Substitutions in a nanobody designed against a cytochrome P460 domain-containing protein

The target was a cytochrome P460 domain-containing protein from Parasutterella excrementihominis: MKNLVLFGIFSLAALSVNAQELLMSEPQDGWVHYSTSQYGGKISEKYIQGSVLEAVQSGKPFPYGSAVVGIEYEDEGGRKGRLIRFIQMEKVPDFGKSVPQSYRNGDWQYSSFTPQKRLITDDPVQRCMSCHKRASDTEFIFGFDSMKAFSENR

The starting nanobody, numbered sequentially along the chain rather than by an antibody scheme, was: EVQLVESGGGLVQPGGSLRLSCAASGFTFTGIDEIHWVRRAPGKGEELVARIYLLSGYTYYADSVKGRFTISADISKNTAYLQMNSLRVEDTAVYYCARSSYIFSGSGFYKIELHWGQGTLVTVSS

In silico complex, binder last:
């Protein structure tokens, strides 16, 4: 009778495929856009949770569970162009113990996501880690001084 | 063959409880693994519900389920769990288990290995 409509709503193959790749935590209420950078033909807007920002501004280290999300766009003459990807850093307890020392940046886990917010499994995150290793005196975060100096003007 | 198989879904009344299981076969959970529960409600997008980092036992929960759901894993049984208490109609969804892990190569790269289950339907209705 109308059972066909219910099965159409629950098409497992279609829903299963779409669900399989979305693992990103998205910037939401309470996240702060603390920095924008331009380099390498790209514009990156950087977000952090407000509670994490408050901890860093008070001189505390990044708490575990901290996430920093960068939204990367093509640079079209100084304006944001096509969305390229999302880049996430998350401070995970003991994560560094699972990483060979040559790749280790404290307990920071790096990941990237397509514009559709699906995990990119073949992005060579070592390039990100190698670059960020140069920021070891600022917890491997570029823009640390901007973060500490940020004054929310809402 | 590498598989994740969810089970424990079904029909339950509001306020009830269900326990979902995610059994791995063709590989063994290790301390570097992360287990995720993702749900997709009818007519809605995907939502990360819970995550556990097996090395540390550290967990994450979406605000919509915090205090009601508990993720856990038993590495010796090669199984992860989602205990769902105080269920609400809005928890109705297909629930998917996913596993991610890091692979470190001799070329100096690491990458994420990702596997998904087929999903199990949870219906919360009077």

All structures, and all verdicts on whether binding rose, fell or held steady, were computed rather than measured.

Mutant 1. Taken on its own, G108D was predicted to favor binding. In the binder's CDR3, glycine had only grazed target Q126, and aspartate grazed both Q126 and Y103. Elsewhere, the backbone of binder S107 gained a hydrogen bond to target Y103, while that of binder F109 lost its bond to target Q126. With so little direct contact, the benefit may have come from reshaping the loop at a flexible glycine. This mutant became the baseline.

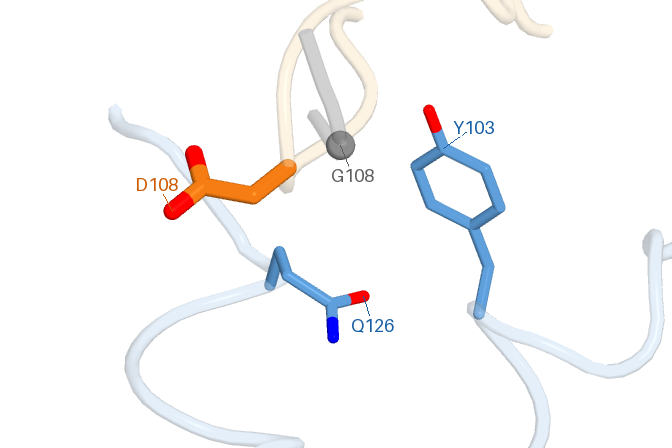
G108D beside target Y103 and Q126, with the old side chain in gray, the new one in orange and target residues in blue. The close-ups each come from a single predicted structure, whose polar contacts are dashed; the description keeps to bonds found in a majority of the models.

Mutant 2. Y53S was classed as strongly affinity-lowering in the prediction. The CDR2 tyrosine had hydrogen-bonded to target E90 and Q109 and rested against V92. With serine, the binder could not be placed reliably on the target. So short a side chain probably left empty the space that the ring had filled. The baseline stayed as it was.

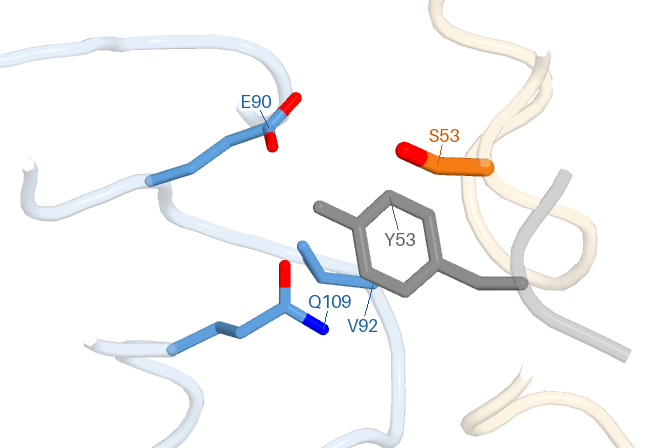
Y53S with target E90, V92 and Q109.

Mutant 3. The computed outcome of E34L was no real change in binding. The CDR1 glutamate had hydrogen-bonded to target Q109, which leucine merely brushed. New hydrogen bonds, from the binder's F109 backbone to target Q126 and from binder Y110 to the backbone of target Y110, may have offset that loss. The substitution was not kept.

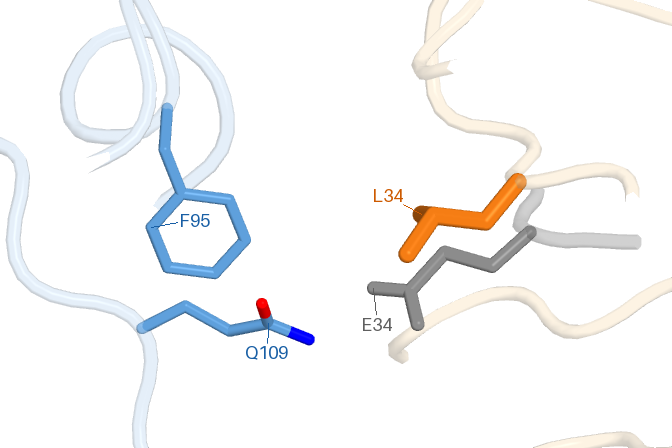
E34L with target F95 and Q109.

Mutant 4. As for S100D+S105D+S107V, predicted binding suffered badly. In CDR3, S100 had lightly touched target L22 and S105 target Y103, while the S107 backbone hydrogen-bonded to that same tyrosine. No dependable complex emerged for the mutant. The added negative charges or the branched valine may have disturbed the loop, but their effects could not be separated. None was carried forward.

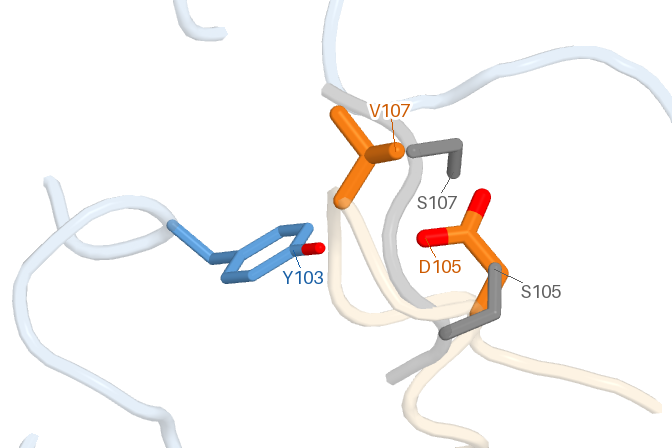
S107V and S105D near target Y103, laid onto the baseline pose.

Mutant 5. With Y58R, the binder was expected to bind the target far less readily. The CDR2 tyrosine had lain against target G65 and P93, and the arginine mutant found no convincing position. Glycine and proline offer a surface that suits a flat ring, and a flexible, charged side chain was probably a poor match for it. Tyrosine was retained.

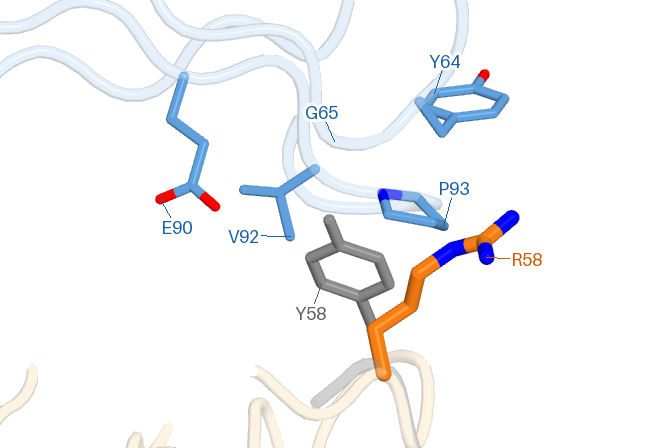
Y58R laid onto the baseline pose, with target Y64, G65, E90, V92 and P93.

Mutant 6. Once G106P was made, the binder was predicted to grip the target more tightly than the baseline did. Neither residue at this CDR3 position made a lasting target contact. Binder S56 gained packing against target D94, but the backbone hydrogen bond from binder S107 to target Y103 disappeared, as did the packing of binder L114 against target L22. The contacts thus offered no clear explanation, though proline restricts the backbone and may have steadied a useful loop shape. The baseline became G106P+G108D.

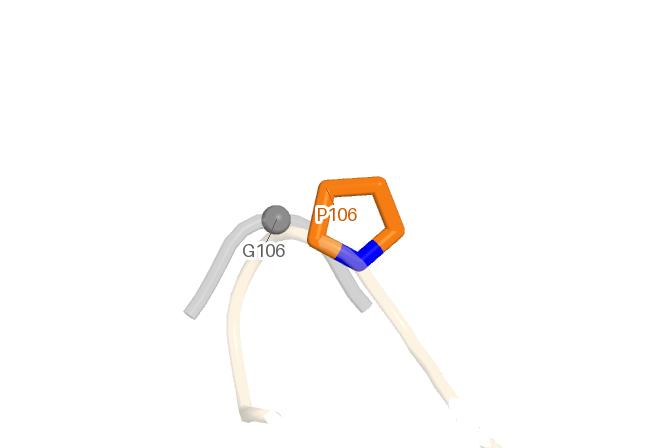
G106P, with no target residue close enough to be drawn.

Mutant 7. By itself, S100F appeared to disfavor binding in the model. The CDR3 serine had no persistent target contact in this baseline, whereas phenylalanine reached target E21 and L119. The binder shifted, bringing its I32 against target S98 and its Y60 against target L23, while its E46 left target A19. Added packing did not amount to a better fit, perhaps because the surrounding residues accommodated the ring poorly. The baseline was unchanged.

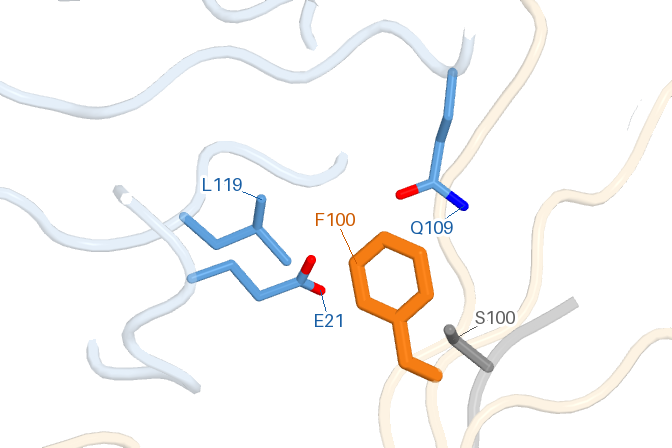
S100F with target E21, Q109 and L119.

Mutant 8. L55D was predicted to be affinity-lowering. The CDR2 leucine had packed against target D94, while aspartate only skimmed D94, K97 and S98. Giving up that packing and placing a negative charge near another likely cost more than was recovered elsewhere, for example by a new hydrogen bond from binder R51 to target S25. Leucine stayed.

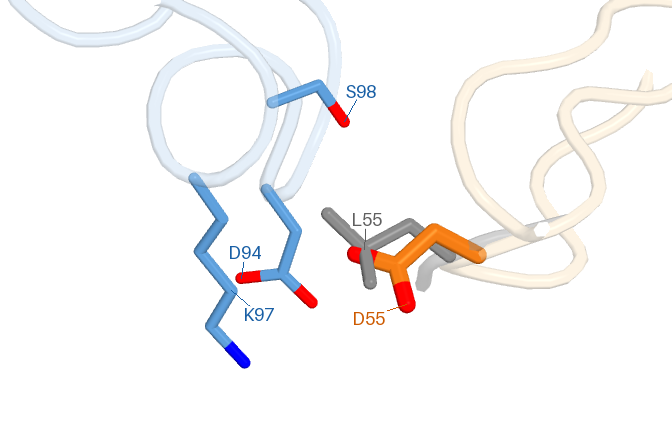
L55D with target D94, K97 and S98.

Mutant 9. The modelled outcome of Y53D+I112M+L114Y was a large loss of binding. Binder Y53 had hydrogen-bonded to target E90 and leaned on V92. In CDR3, I112 and L114 had both packed against target L119 and T121, with a backbone-to-backbone hydrogen bond joining binder I112 to target T121. The mutant gave no trustworthy pose. Losing the ring at 53 could have been enough, as in Y53S, and aspartate may also have repelled target E90, but no substitution was isolated. All were dropped.

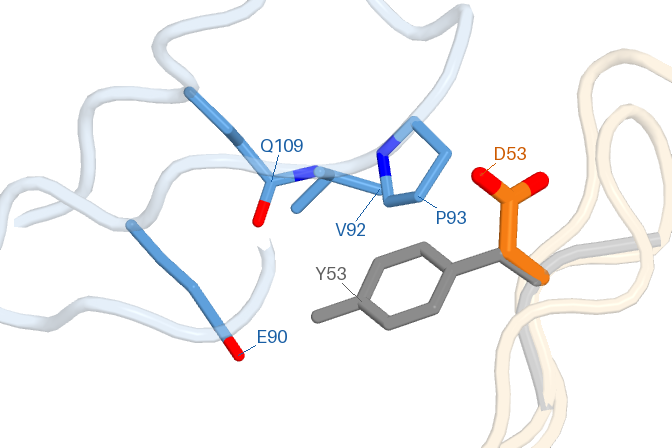
Y53D laid onto the baseline pose, with target E90, V92, P93 and Q109.

Mutant 10. In the case of Y58I+Y102F+F104R, computed binding fell sharply. Binder Y58 had covered target Y64, G65 and P93 and hydrogen-bonded to the Y64 backbone. In CDR3, Y102 had packed against target F95 and Q109 and bonded to the backbone of target Y110, while F104 sat on target V99, P100 and Y103. The mutant could not be positioned with confidence. Lost rings, lost hydroxyls or a charge on a largely nonpolar patch could each have contributed. The baseline stood.

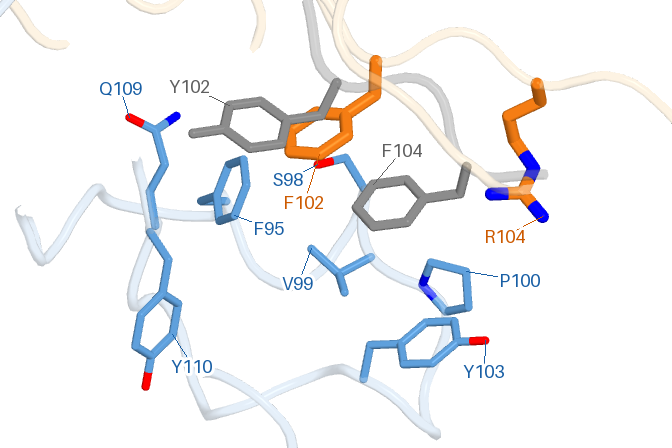
Y102F and F104R laid onto the baseline pose, with target F95, V99, P100, Y103, Q109 and Y110.

Mutant 11. Carrying Y53R+S56D+I112V, the binder was predicted to bind much less readily. Binder Y53 had engaged target E90 and V92, and binder I112 target L119 and T121. The CDR2 residue S56 had nestled against target P93 and D94, hydrogen-bonding to the P93 backbone. No reliable arrangement was found afterward. Arginine might in principle have paired with target E90, but the set also removed a ring, put an acid beside target D94 and shortened a nonpolar side chain. It was discarded.

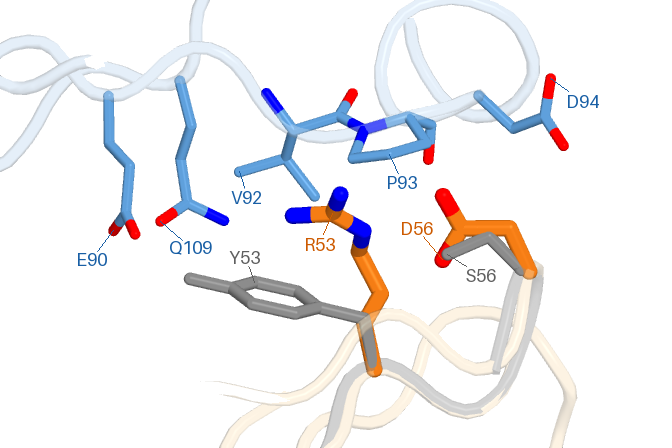
Y53R and S56D laid onto the baseline pose, with target E90, V92, P93, D94 and Q109.

Mutant 12. With Y58F in place, the binder was expected to hold the target about as tightly as the baseline did. Phenylalanine kept the packing against target Y64, G65 and P93 and gave up the hydrogen bond to the Y64 backbone. Set beside Y58R, this suggested that the ring mattered more than the hydroxyl in this pose. The baseline kept its tyrosine.

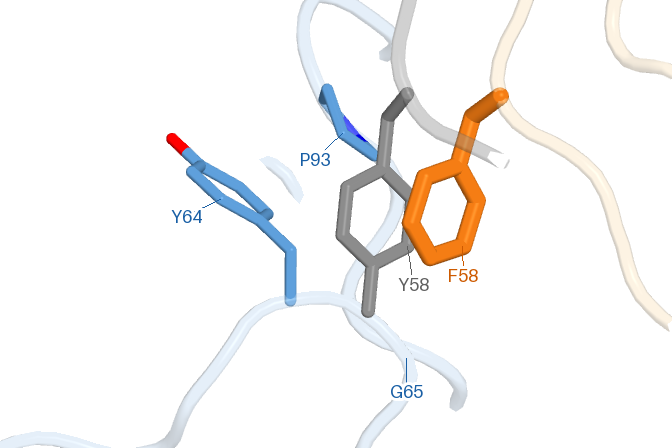
Y58F with target Y64, G65 and P93.

Mutant 13. Taken together, R51Y+L55Y+F104L was predicted to disfavor binding strongly. In CDR2, R51 had formed a salt bridge with target E90 and L55 had rested on target D94, while F104 in CDR3 covered target V99, P100 and Y103. The mutant yielded no credible complex. Tyrosine could not supply the charge for the salt bridge, a plausible cause, although extra bulk at 55 or the missing ring at 104 may have mattered as much. None was adopted.

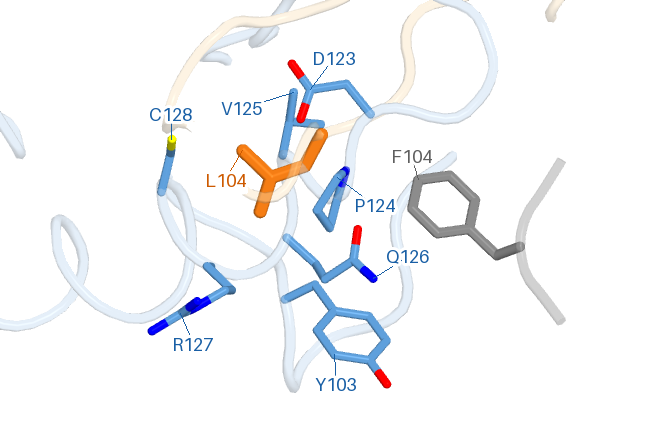
F104L laid onto the baseline pose, with target Y103 and D123 through C128.

Mutant 14. S100F+Y102Q+F109D was computed to be affinity-enhancing. In CDR3, F100 packed against target L22 and L119, where serine had made no lasting contact. Binder Q102 gave up the tyrosine's packing against target F95 and Q109, but hydrogen-bonded to Q109 and kept the bond to the target Y110 backbone. Binder F109 had only brushed target Y103 and Q126, and aspartate brushed Y103 alone. The pose moved: in the framework, E46 gained a salt bridge with target R118 and L48 met target S25, while binder I112 lost its packing against target L119 and its backbone bond to T121. Since S100F alone had been unfavorable, its effect probably depended on its companions, with the slimmer glutamine perhaps making room for the ring. No single substitution could be credited, and all three entered the baseline.

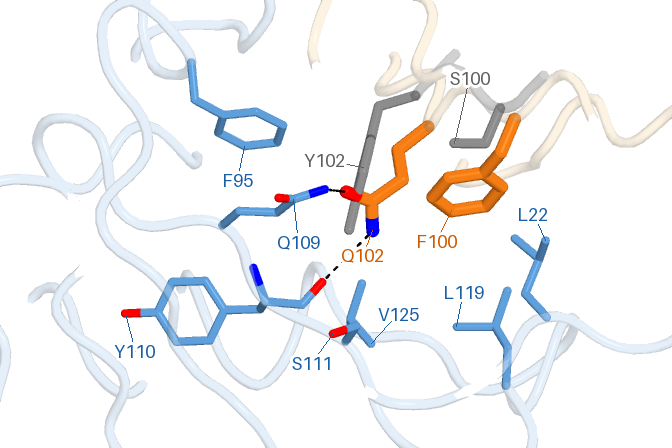
Y102Q and S100F with target L22, F95, Q109, Y110 and L119.

Mutant 15. The predicted outcome of Y53F was essentially unchanged binding. In the current pose, the CDR2 tyrosine packed against target V92 and F95 without a hydrogen bond, and phenylalanine did the same, although binder F104 lost contact with target F95. Together with Y53S, this pointed to the ring as the useful part of the side chain. The substitution was not carried forward.

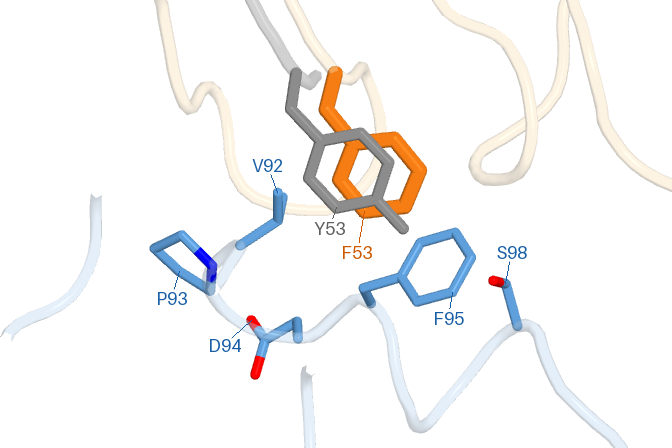
Y53F with target V92, P93, D94, F95 and S98.

Mutant 16. For Y58F+Q102Y+D108G, modelled binding suffered heavily. Binder F58 lay on target Y64, G65 and P93 but lost the tyrosine's hydrogen bond to target E90 and its packing against E90 and V92. Binder Y102 packed against target F95, Q109 and Y110, keeping the bond to the Y110 backbone but not the one to Q109. Binder D108 had hydrogen-bonded to target Y103 and Q126 through both side chain and backbone, whereas glycine scarcely reached them. The binder shifted, and its E46 lost the salt bridge to target R118. The reversions at 102 and 108 were plausible causes, but Y58F had been neutral only in an earlier pose and could not be cleared. The baseline was retained.

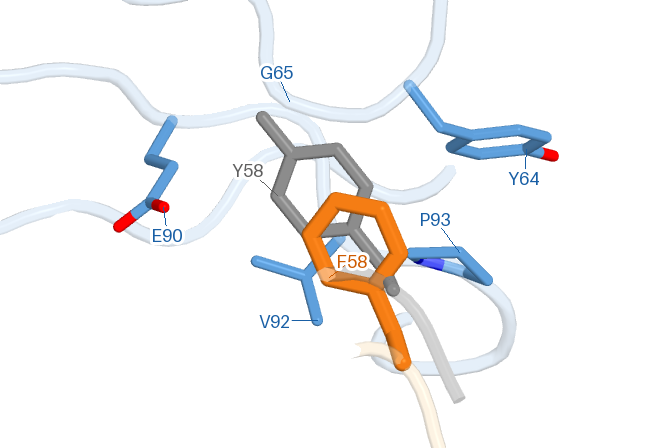
Y58F with target Y64, G65, E90, V92 and P93.

The best design overall was mutant 14, which carried S100F+Y102Q+G106P+G108D+F109D relative to the start. Its predicted binding was far better than that of the starting nanobody, and its interface was modelled with moderate confidence.

Its sequence was: EVQLVESGGGLVQPGGSLRLSCAASGFTFTGIDEIHWVRRAPGKGEELVARIYLLSGYTYYADSVKGRFTISADISKNTAYLQMNSLRVEDTAVYYCARFSQIFSPSDDYKIELHWGQGTLVTVSS

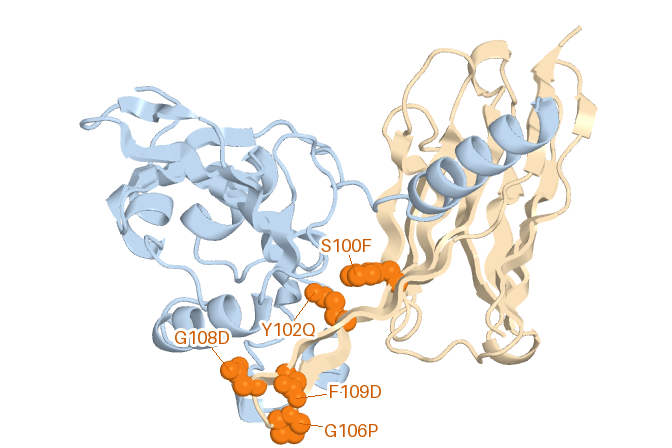
The whole final complex, with the target in pale blue, the binder in pale orange and the side chains that differ from the start as orange spheres.

In CDR2, the predictions favored aromatic rings at binder positions 53 and 58, covering target G65, V92, P93 and F95. Phenylalanine served about as well as tyrosine when tried alone at either site. Leucine was preferred to aspartate at binder position 55, beside target D94. The best design also kept R51 for its salt bridge to target E90 and a small hydrogen-bonding serine at 56 against target P93, though neither was varied alone.

In CDR3, the predictions favored proline at 106 and aspartate at 108, which ultimately hydrogen-bonded to target Y103 and Q126. They also favored, as a set, phenylalanine at 100 against target L22 and L119, glutamine at 102 bonding to target Q109, and aspartate at 109. Binder F104 stayed on the nonpolar patch around target V99 and P100, and was replaced only within combinations that fared poorly. The changes to avoid, by these predictions, were small or charged residues in place of the CDR2 rings, an acid next to target D94, and phenylalanine at 100 without its accompanying loop substitutions.